Biochemist: The target is the tryptophan synthase alpha chain, possibly just one domain of it, and the binder is a nanobody, with each chain numbered sequentially.
Target sequence: MNRYQETFKRLSCLKEGCFIPFVVLGDPSLETSIKIIETLIKSGADALEIGIPFSDPLADGPTVQKSNLRALSKNNTFFEYFKILKQLRKKNKKLPIGILIYANLVYNQGIDNFYFQCFNSGLDSVLIADVPIEESKIFYNIANKYKINPIFICPPDADADFLYKISLYAQGFIYVLSRPGVTGIKNNTIALPRDFINKIKKYNSVPLLQGFGISNPKQIKEAISSGLSGVICGSAIINIIEKYLNQEKKMIKEIKKFTHLLKLSTKLE
Starting nanobody, our first parent: EVQLVESGGGLVQTGDSLRLSCAASGSTFEFDPMAWFRQAPGKQRELVARVYEGNNDMYADFAKVRFTISRDTAKQTVYLQMSSLRPEDTAVYYCAVPYDLEIYWGQGTQVTVSS

Folding the sequences together gives this model.
């Protein structure tokens, strides 16, 4: 049983949803990014999703794009990022750790070499942000070779053919999108319809997590009550980083408070 | 050229067990998933179970306790052991594998569970 399976089994026994914070590695610097990640873990993260900085992150919204730019301004190397990820694994034996990365970075490393480095660093999953499932065969074949869970995005308008494909390939969790109108940190995020969630579940038993637009306890409670296994929270955390760039102690304090609040919101009544 | 041949279906009584098998040819499925789906009359085809190499098995909620998926890599065969069968398990059971970004389906094997 892999780390995702162990985590979701444990959370199910505790009657809690899974809380996965997303941050871009190296934002605002490698040193501060490590402190942020440690704070997220201590404050209740059940797993981590970590973005590898990229110059053209078109699949991400403006907040995450700015985070990529801040991380890139430090000129860190791919080797330095993976050294940090390996150290993170050593300190956290059971925590699922996944990365979000753009295809061009994977190609530049060599696909087999990239997944070997993921394995050697103790990563659990890879989401290739700009590669849809229809173009993913070489990636998922090599991911499976190295026992790395391929994470796929399920759009809200997925048809039966797509749902059959994702049910065959997905491991770890499925990243479920809501319809357009789901935006950053606003309360106007629309909960996914229960019948849509139930439709996906007929094709698939991999846990479903909602991303994009998760910023407050109400949204988390609605997601869990609708039958999702958890949530992914990125832009709201990155907004705190951006707001307190020159106030590291306050940045860490606010991330701790925010993360703890959101994790508590995953508890089922 | 992937071909899937299911077998093992039939008419059984509530509480009985059945073992379905699916022989795959035309590709090596060492790193590819193999899955069982089912479709009751008038219903949407739904996942029963999926297996990867290395025992990374996945089950639908209704199957987690009563069904076991397994594979024999040397024979390129996937199995579904079904126990404690109920009338609601009545369906055509399909083997599925991906190949070249398409999904190949077997012809299906009928399982009928009488009350």
Everything here is computed, not measured: the complexes are predicted structures, and each variant's binding is judged from how its predicted interface scores.

Biochemist: First, Y52L with P98V. In the parent, Y52 in CDR2 lies against the target's Q171, and P98 in CDR3 rests on the target's L168 and Y169. Pick the right word for this variant's binding: stronger or weaker?

Structural biologist: Weaker, by prediction, so the parent stays. The model doesn't place the variant reliably, so I can't read any new contacts. Both substitutions swap a ring for a smaller, branched greasy side chain, but nothing here shows which one matters.

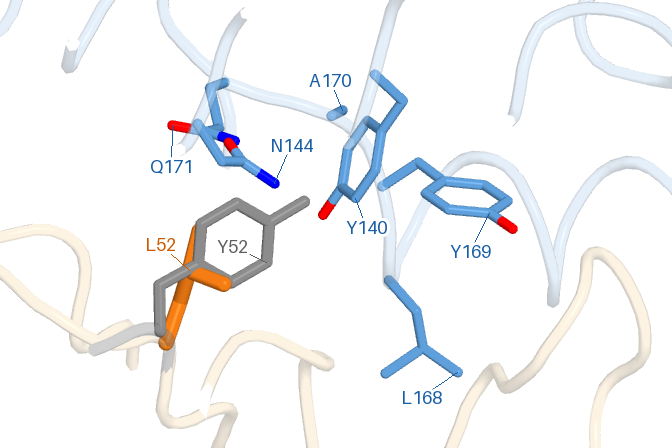
Close-up of Y52L, with the old side chain in gray, the new one in orange and target residues including L168 and Q171 in blue. Each close-up shows one of several predicted models, with close polar atoms joined by dashes; a bond that most other predictions lack is treated as absent in the text.

Biochemist: Next, M58I and L101I. The binder's M58, in CDR2, sits on the target's S205 and V206. L101, in CDR3, covers the target's K137, and its backbone H-bonds to K165. Is binding impaired by this pair?

Structural biologist: Yes, it's predicted to be impaired, and the parent is unchanged. Again the pose is too uncertain to interpret. Both positions stay greasy and change mainly in shape, so the contacts don't explain the loss.

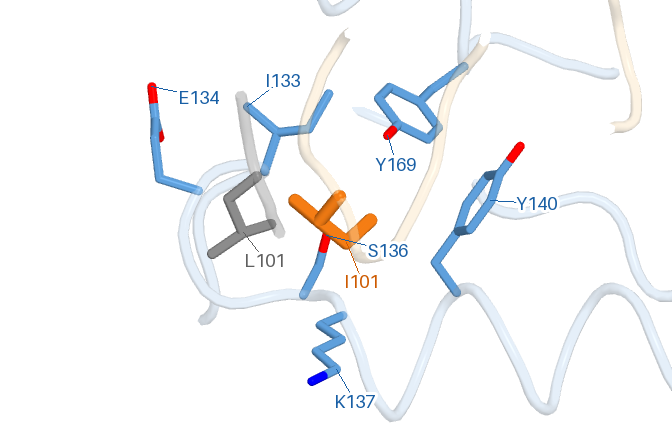
Close-up of L101I, with K137 and Y140 among the target residues drawn.

Biochemist: Now R50W with M58L. The side chain of R50, in CDR2, H-bonds to the target's backbone at S167 and A170, while M58 still sits on S205 and V206. Claim: this variant and the parent bind about equally. True or false?

Structural biologist: False; the variant is predicted to bind far worse, and the parent stays. No dependable new contacts can be listed. Tryptophan is bulky and lacks arginine's charge, so it probably can't replace those H-bonds, though M58L may share the blame.

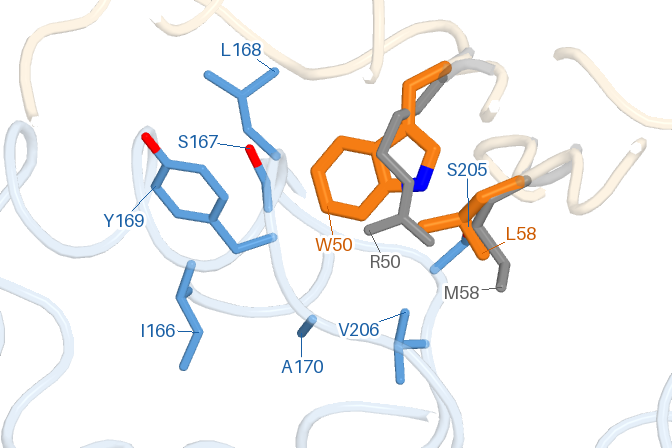
Close-up of R50W and M58L, with the variant laid onto the earlier design's pose, near the target's S167, A170, S205 and V206.

Biochemist: P33V plus I103D. P33, in CDR1, touches the target's L168. I103, in CDR3, nestles against Y164, K165 and L168. Can this variant out-bind the parent?

Structural biologist: No, it falls far short in the predictions, and the parent holds. The modelled pose isn't trustworthy. A charged aspartate is likely a poor match for greasy L168, even with K165 nearby, but P33V came along too.

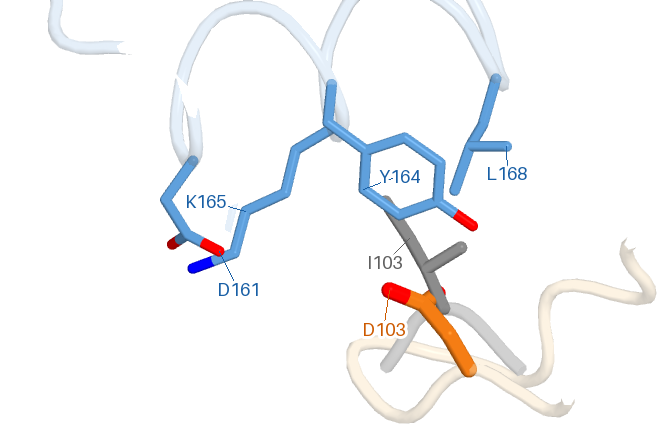
Close-up of I103D, with the target's D161, Y164, K165 and L168.

Biochemist: R50N and Y52F. The arginine makes the backbone H-bonds at S167 and A170, and the tyrosine lies on Q171. Stronger or weaker?

Structural biologist: Weaker, as computed, so we keep the parent. The new contacts can't be read with confidence. Asparagine is shorter than arginine and uncharged, so it may not reach the same backbone groups. Y52F's share is unknown.

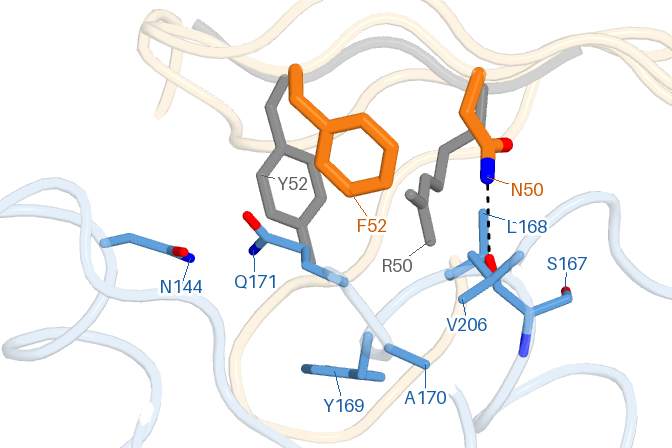
Close-up of Y52F and R50N, with S167, A170 and Q171 among the target residues drawn.

Biochemist: Three at once: P33A, D57S and Y59R. P33 rests on the target's L168. In CDR2, D57 has no steady target contact and Y59 only grazes S205. Is binding impaired?

Structural biologist: Yes, impaired, according to the model, and the parent remains. With an unreliable pose and so little contact at two of the three positions, the contacts don't explain the result.

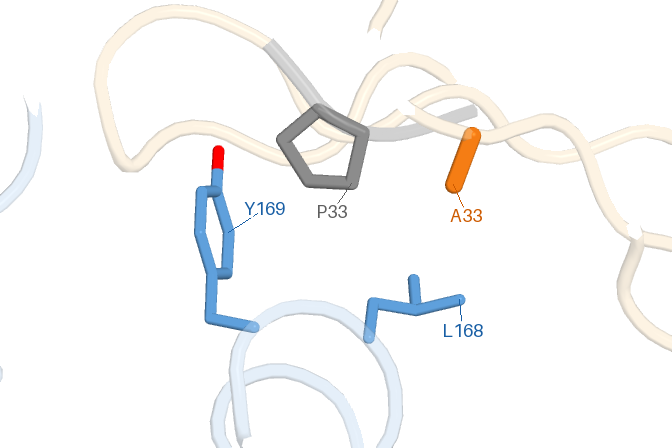
Close-up of P33A beside the target's L168 and Y169.

Biochemist: G54W with L101G. G54, in CDR2, has no steady contact with the target. L101 covers K137 and H-bonds through its backbone to K165. Claim: the variant and the parent bind about equally. True or false?

Structural biologist: False; the variant is predicted to bind better, and it becomes the parent. W54 now spreads over the target's N144, K147, I148, N149 and Q171 and H-bonds to N144. G101 keeps the backbone H-bond to K165 but gives up K137, which gains a salt bridge with the binder's D32. Some framework contacts with K202 disappear. The large aromatic surface of W54 is a likely source of the gain, but the two substitutions weren't separated.

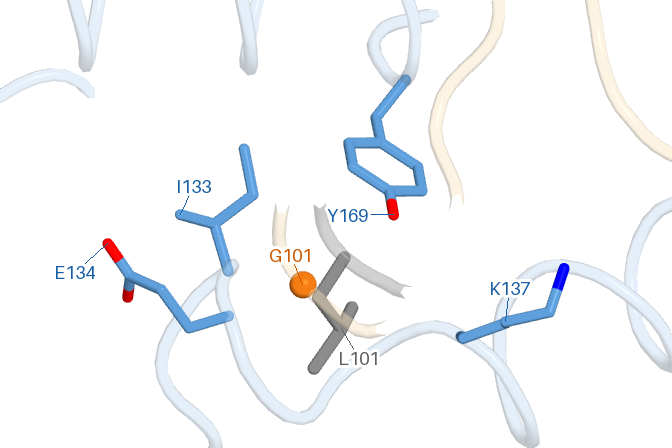
Close-up of L101G, with K137 and Y169 among the target residues drawn.

Biochemist: On this new parent, R50L and N55D. R50 H-bonds to the backbone of S167 and A170 and lies on L168. N55, in CDR2, H-bonds to the target's N149 and Q171. Can the variant out-bind the parent?

Structural biologist: No, it's predicted to be far weaker, and the parent stays. The pose is too shaky for new contacts. Leucine has no side-chain group that can H-bond, which probably hurts at position 50. N55D's part can't be isolated.

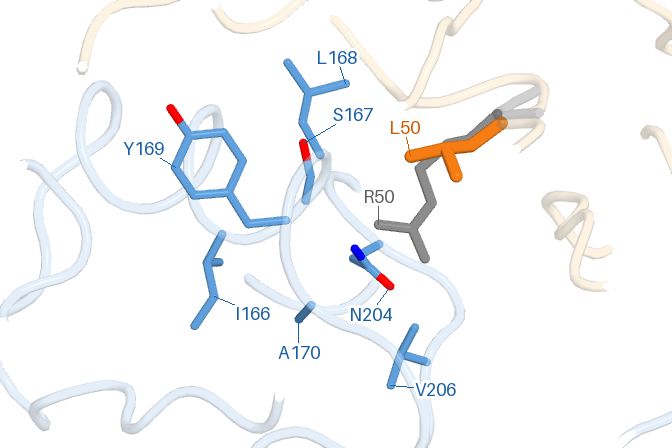
Close-up of R50L, with S167, L168 and A170 among the target residues drawn.

Biochemist: Y52L again, this time alone. In the current parent, Y52 H-bonds to the backbone of L168 and lies on Q171. Stronger or weaker?

Structural biologist: Stronger, in the predictions, so L52 is carried forward. L52 stays on Q171 but loses the H-bond, while the binder's P98 now also touches the target's Y140. The credit belongs to this one substitution, at least in this parent. Perhaps a compact greasy side chain is enough here, but the contacts explain the gain only in part.

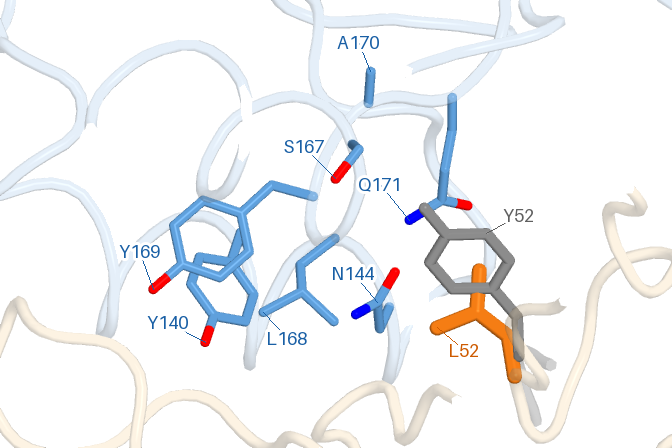
Close-up of Y52L, with Y140, L168 and Q171 among the target residues drawn.

Biochemist: R50K, P98L and I103F together. R50 H-bonds to the backbone of S167, L168 and A170. P98 touches Y140, L168 and Y169, and I103 touches Y164, K165 and L168. Is binding impaired?

Structural biologist: Yes, it's predicted to be impaired, and the parent stands. K50 drops the H-bond at L168, L98 trades Y140 for K165, and F103 keeps its neighbors. The binder's E46 gains a salt bridge with K202, but F31 loses its contacts with N141, N144 and K145. Lysine keeps the charge but has fewer groups to H-bond with than arginine, which may be part of the cost.

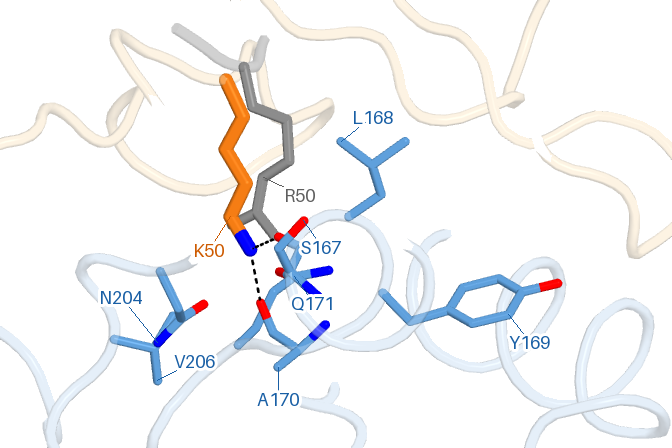
Close-up of R50K, with S167, L168 and A170 among the target residues drawn.

Biochemist: D32E with L52R. D32, in CDR1, forms a salt bridge with the target's K137 and H-bonds to Y140 and N141. L52 lies on Q171. True or false: this variant and the parent bind about equally?

Structural biologist: False; the variant is expected to bind worse, so the parent is kept. R52 reaches both Y140 and Q171 with H-bonds, yet E32 merely brushes N141. Losing the salt bridge to K137 is a plausible cost, though the pair can't be untangled.

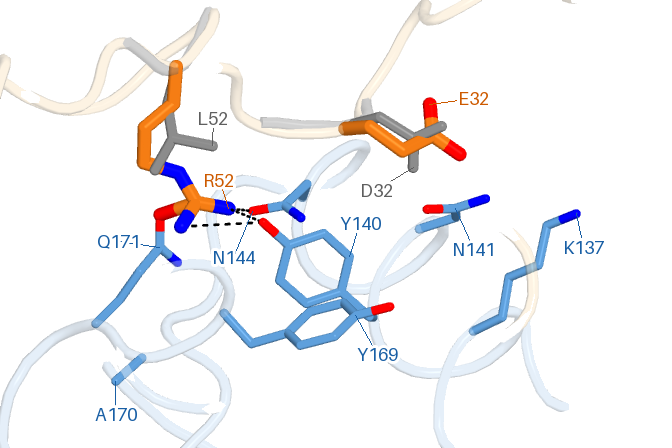
Close-up of L52R and D32E, with K137, Y140, N141 and Q171 among the target residues drawn.

Biochemist: P33V and P98V. P33 touches Y140 and L168; P98 touches those two and Y169. Can this variant out-bind the parent?

Structural biologist: No, it falls far short by prediction, and the parent is unchanged. V33 keeps only L168, and V98 keeps L168 and Y169, so both let go of Y140. F31 also loses its contacts with N141, N144 and K145. Less contact around Y140 may contribute, but it hardly accounts for so large a drop.

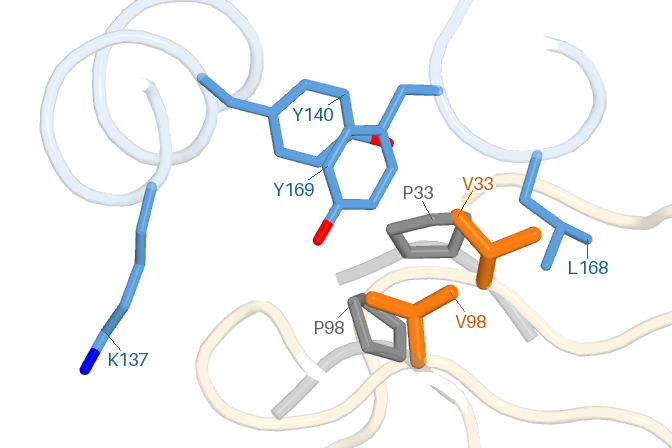
Close-up of P98V and P33V, with the target's K137, Y140, L168 and Y169.

Biochemist: N56S and E102D. N56, in CDR2, H-bonds to the target's Q5 and lies against it. E102, in CDR3, has a salt bridge with K165 but sits near D161, which has the same charge. Stronger or weaker?

Structural biologist: Stronger, according to the predictions, and this is the new parent. S56 keeps the H-bond to Q5. D102 gives up the salt bridge and H-bonds through its backbone to Y169. The shorter acid may ease the repulsion from D161, but N56S could also contribute.

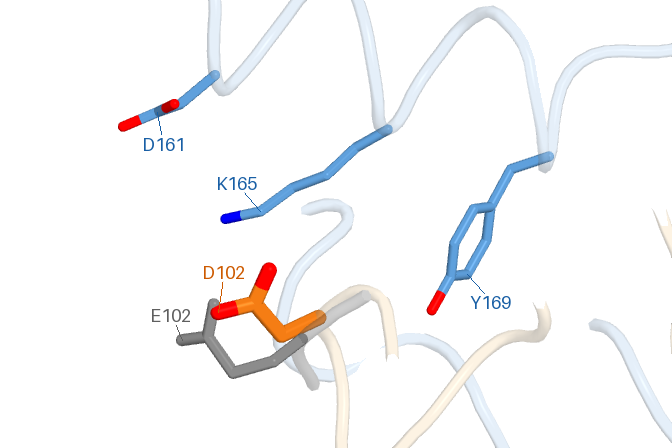
Close-up of E102D, with the target's D161, K165 and Y169.

Biochemist: D32Q, P33A and P98V. D32 has its salt bridge with K137 and an H-bond to N141. P33 touches L168, and P98 touches Y140, L168 and Y169. Is binding impaired?

Structural biologist: Not at all; it's predicted to be enhanced, and all three are carried forward. Q32 keeps the H-bond to N141 and lies on Y140, A33 makes only light contact, and V98 holds on to Y140 and L168. F37, E46 and L47 in the framework gain contacts, while F31 and R45 lose some. Uncharged, polar glutamine seems to suit Y140 and N141, but no single substitution can take the credit.

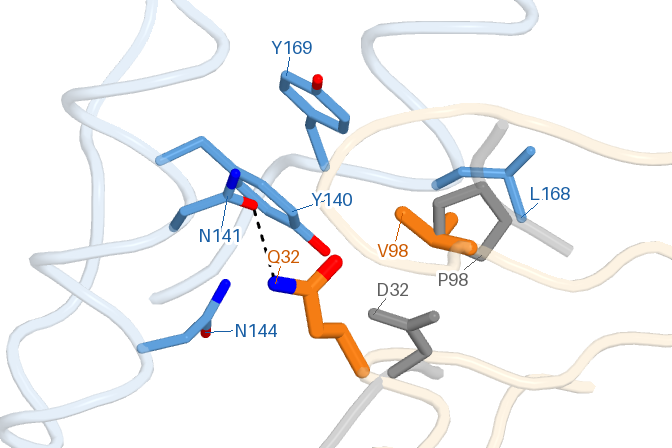
Close-up of P98V and D32Q, with the old binder laid onto the new pose, near the target's Y140, N141 and L168.

Biochemist: I103Y on its own. I103 now sits on K165 and L168. Claim: it and the parent bind about equally. True or false?

Structural biologist: False; the variant is predicted to bind worse, and the parent stays. Y103 keeps both neighbors, adds Y169 and H-bonds to D161, so the contact list alone doesn't explain the loss. Tyrosine's extra bulk may fit less well than isoleucine.

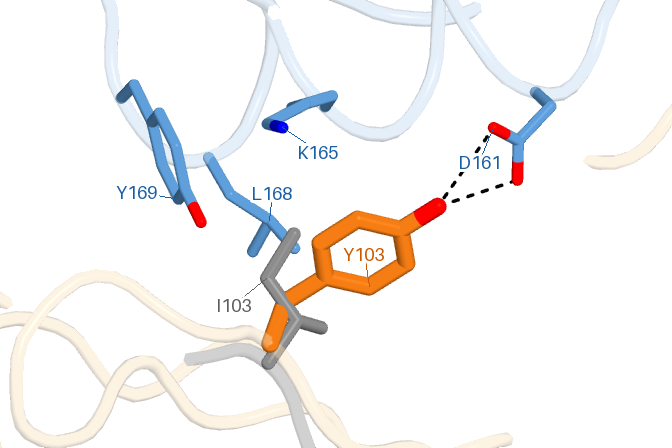
Close-up of I103Y, with the target's D161, K165, L168 and Y169.

Biochemist: And I103Y together with N55G? N55 H-bonds to the target's N2, N149 and Q171, and I103 sits on K165 and L168. Can this variant out-bind the parent?

Structural biologist: No, it falls short in the model, and the parent is kept. Y103 again adds Y169, but G55 has no steady contact. Glycine has no side chain to make those H-bonds, a likely cost on top of that of I103Y.

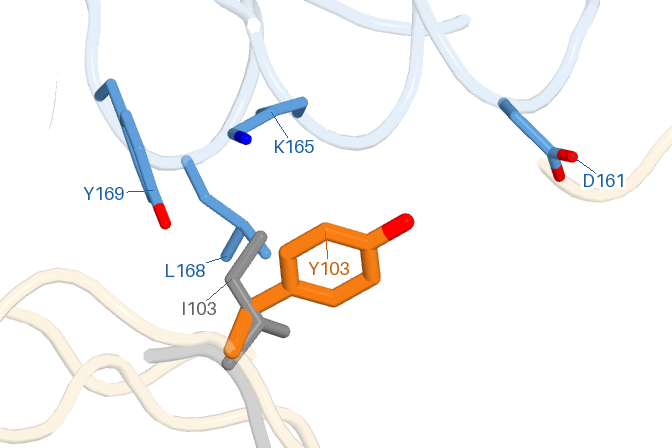
Close-up of I103Y in the variant that also carries N55G, with the target's D161, K165, L168 and Y169.

Biochemist: So which design is the overall best?

Structural biologist: The D32Q, P33A, P98V variant, which also carries Y52L, G54W, N56S, L101G and E102D. It's predicted to bind far better than the starting nanobody.
Best design: EVQLVESGGGLVQTGDSLRLSCAASGSTFEFQAMAWFRQAPGKQRELVARVLEWNSDMYADFAKVRFTISRDTAKQTVYLQMSSLRPEDTAVYYCAVVYDGDIYWGQGTQVTVSS

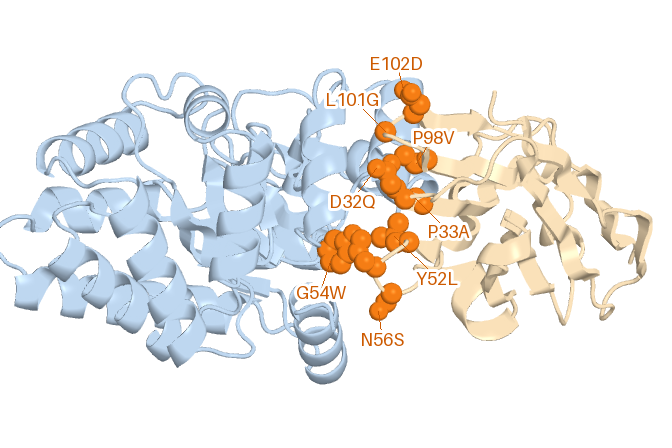
The whole final complex, with the target in pale blue, the binder in pale orange and the side chains that differ from the start as orange spheres.

Biochemist: What does this target want from a binder?

Structural biologist: The predictions favor arginine at 50, where it H-bonds to the backbone of S167 and A170. Tryptophan, asparagine, leucine and lysine all came out weaker there, though always alongside another substitution. They also favor a broad aromatic at 54, over the target's loop from K147 to N149, and asparagine at 55 to H-bond with N2, N149 and Q171.

Against L168, keep isoleucine at 103. Tyrosine loses even alone, and phenylalanine and aspartate lose in combinations. At 52, leucine is enough, and it's the one gain seen in isolation.

Other lessons are less certain. Position 33 seems to want something small: both variants with valine there fell far behind, while alanine appears in one losing and one winning combination. Valine at 98 depends on its company, too. Methionine at 58 is the safer choice, since isoleucine and leucine both sat in losing pairs. Glutamine at 32 and glycine at 101 each arrived in a winning group. So did aspartate at 102, which forms a salt bridge with K137 in the final model.

What to avoid is losing R50's H-bonds, putting a charge or a bulky ring at 103, and judging a variant by its number of contacts alone.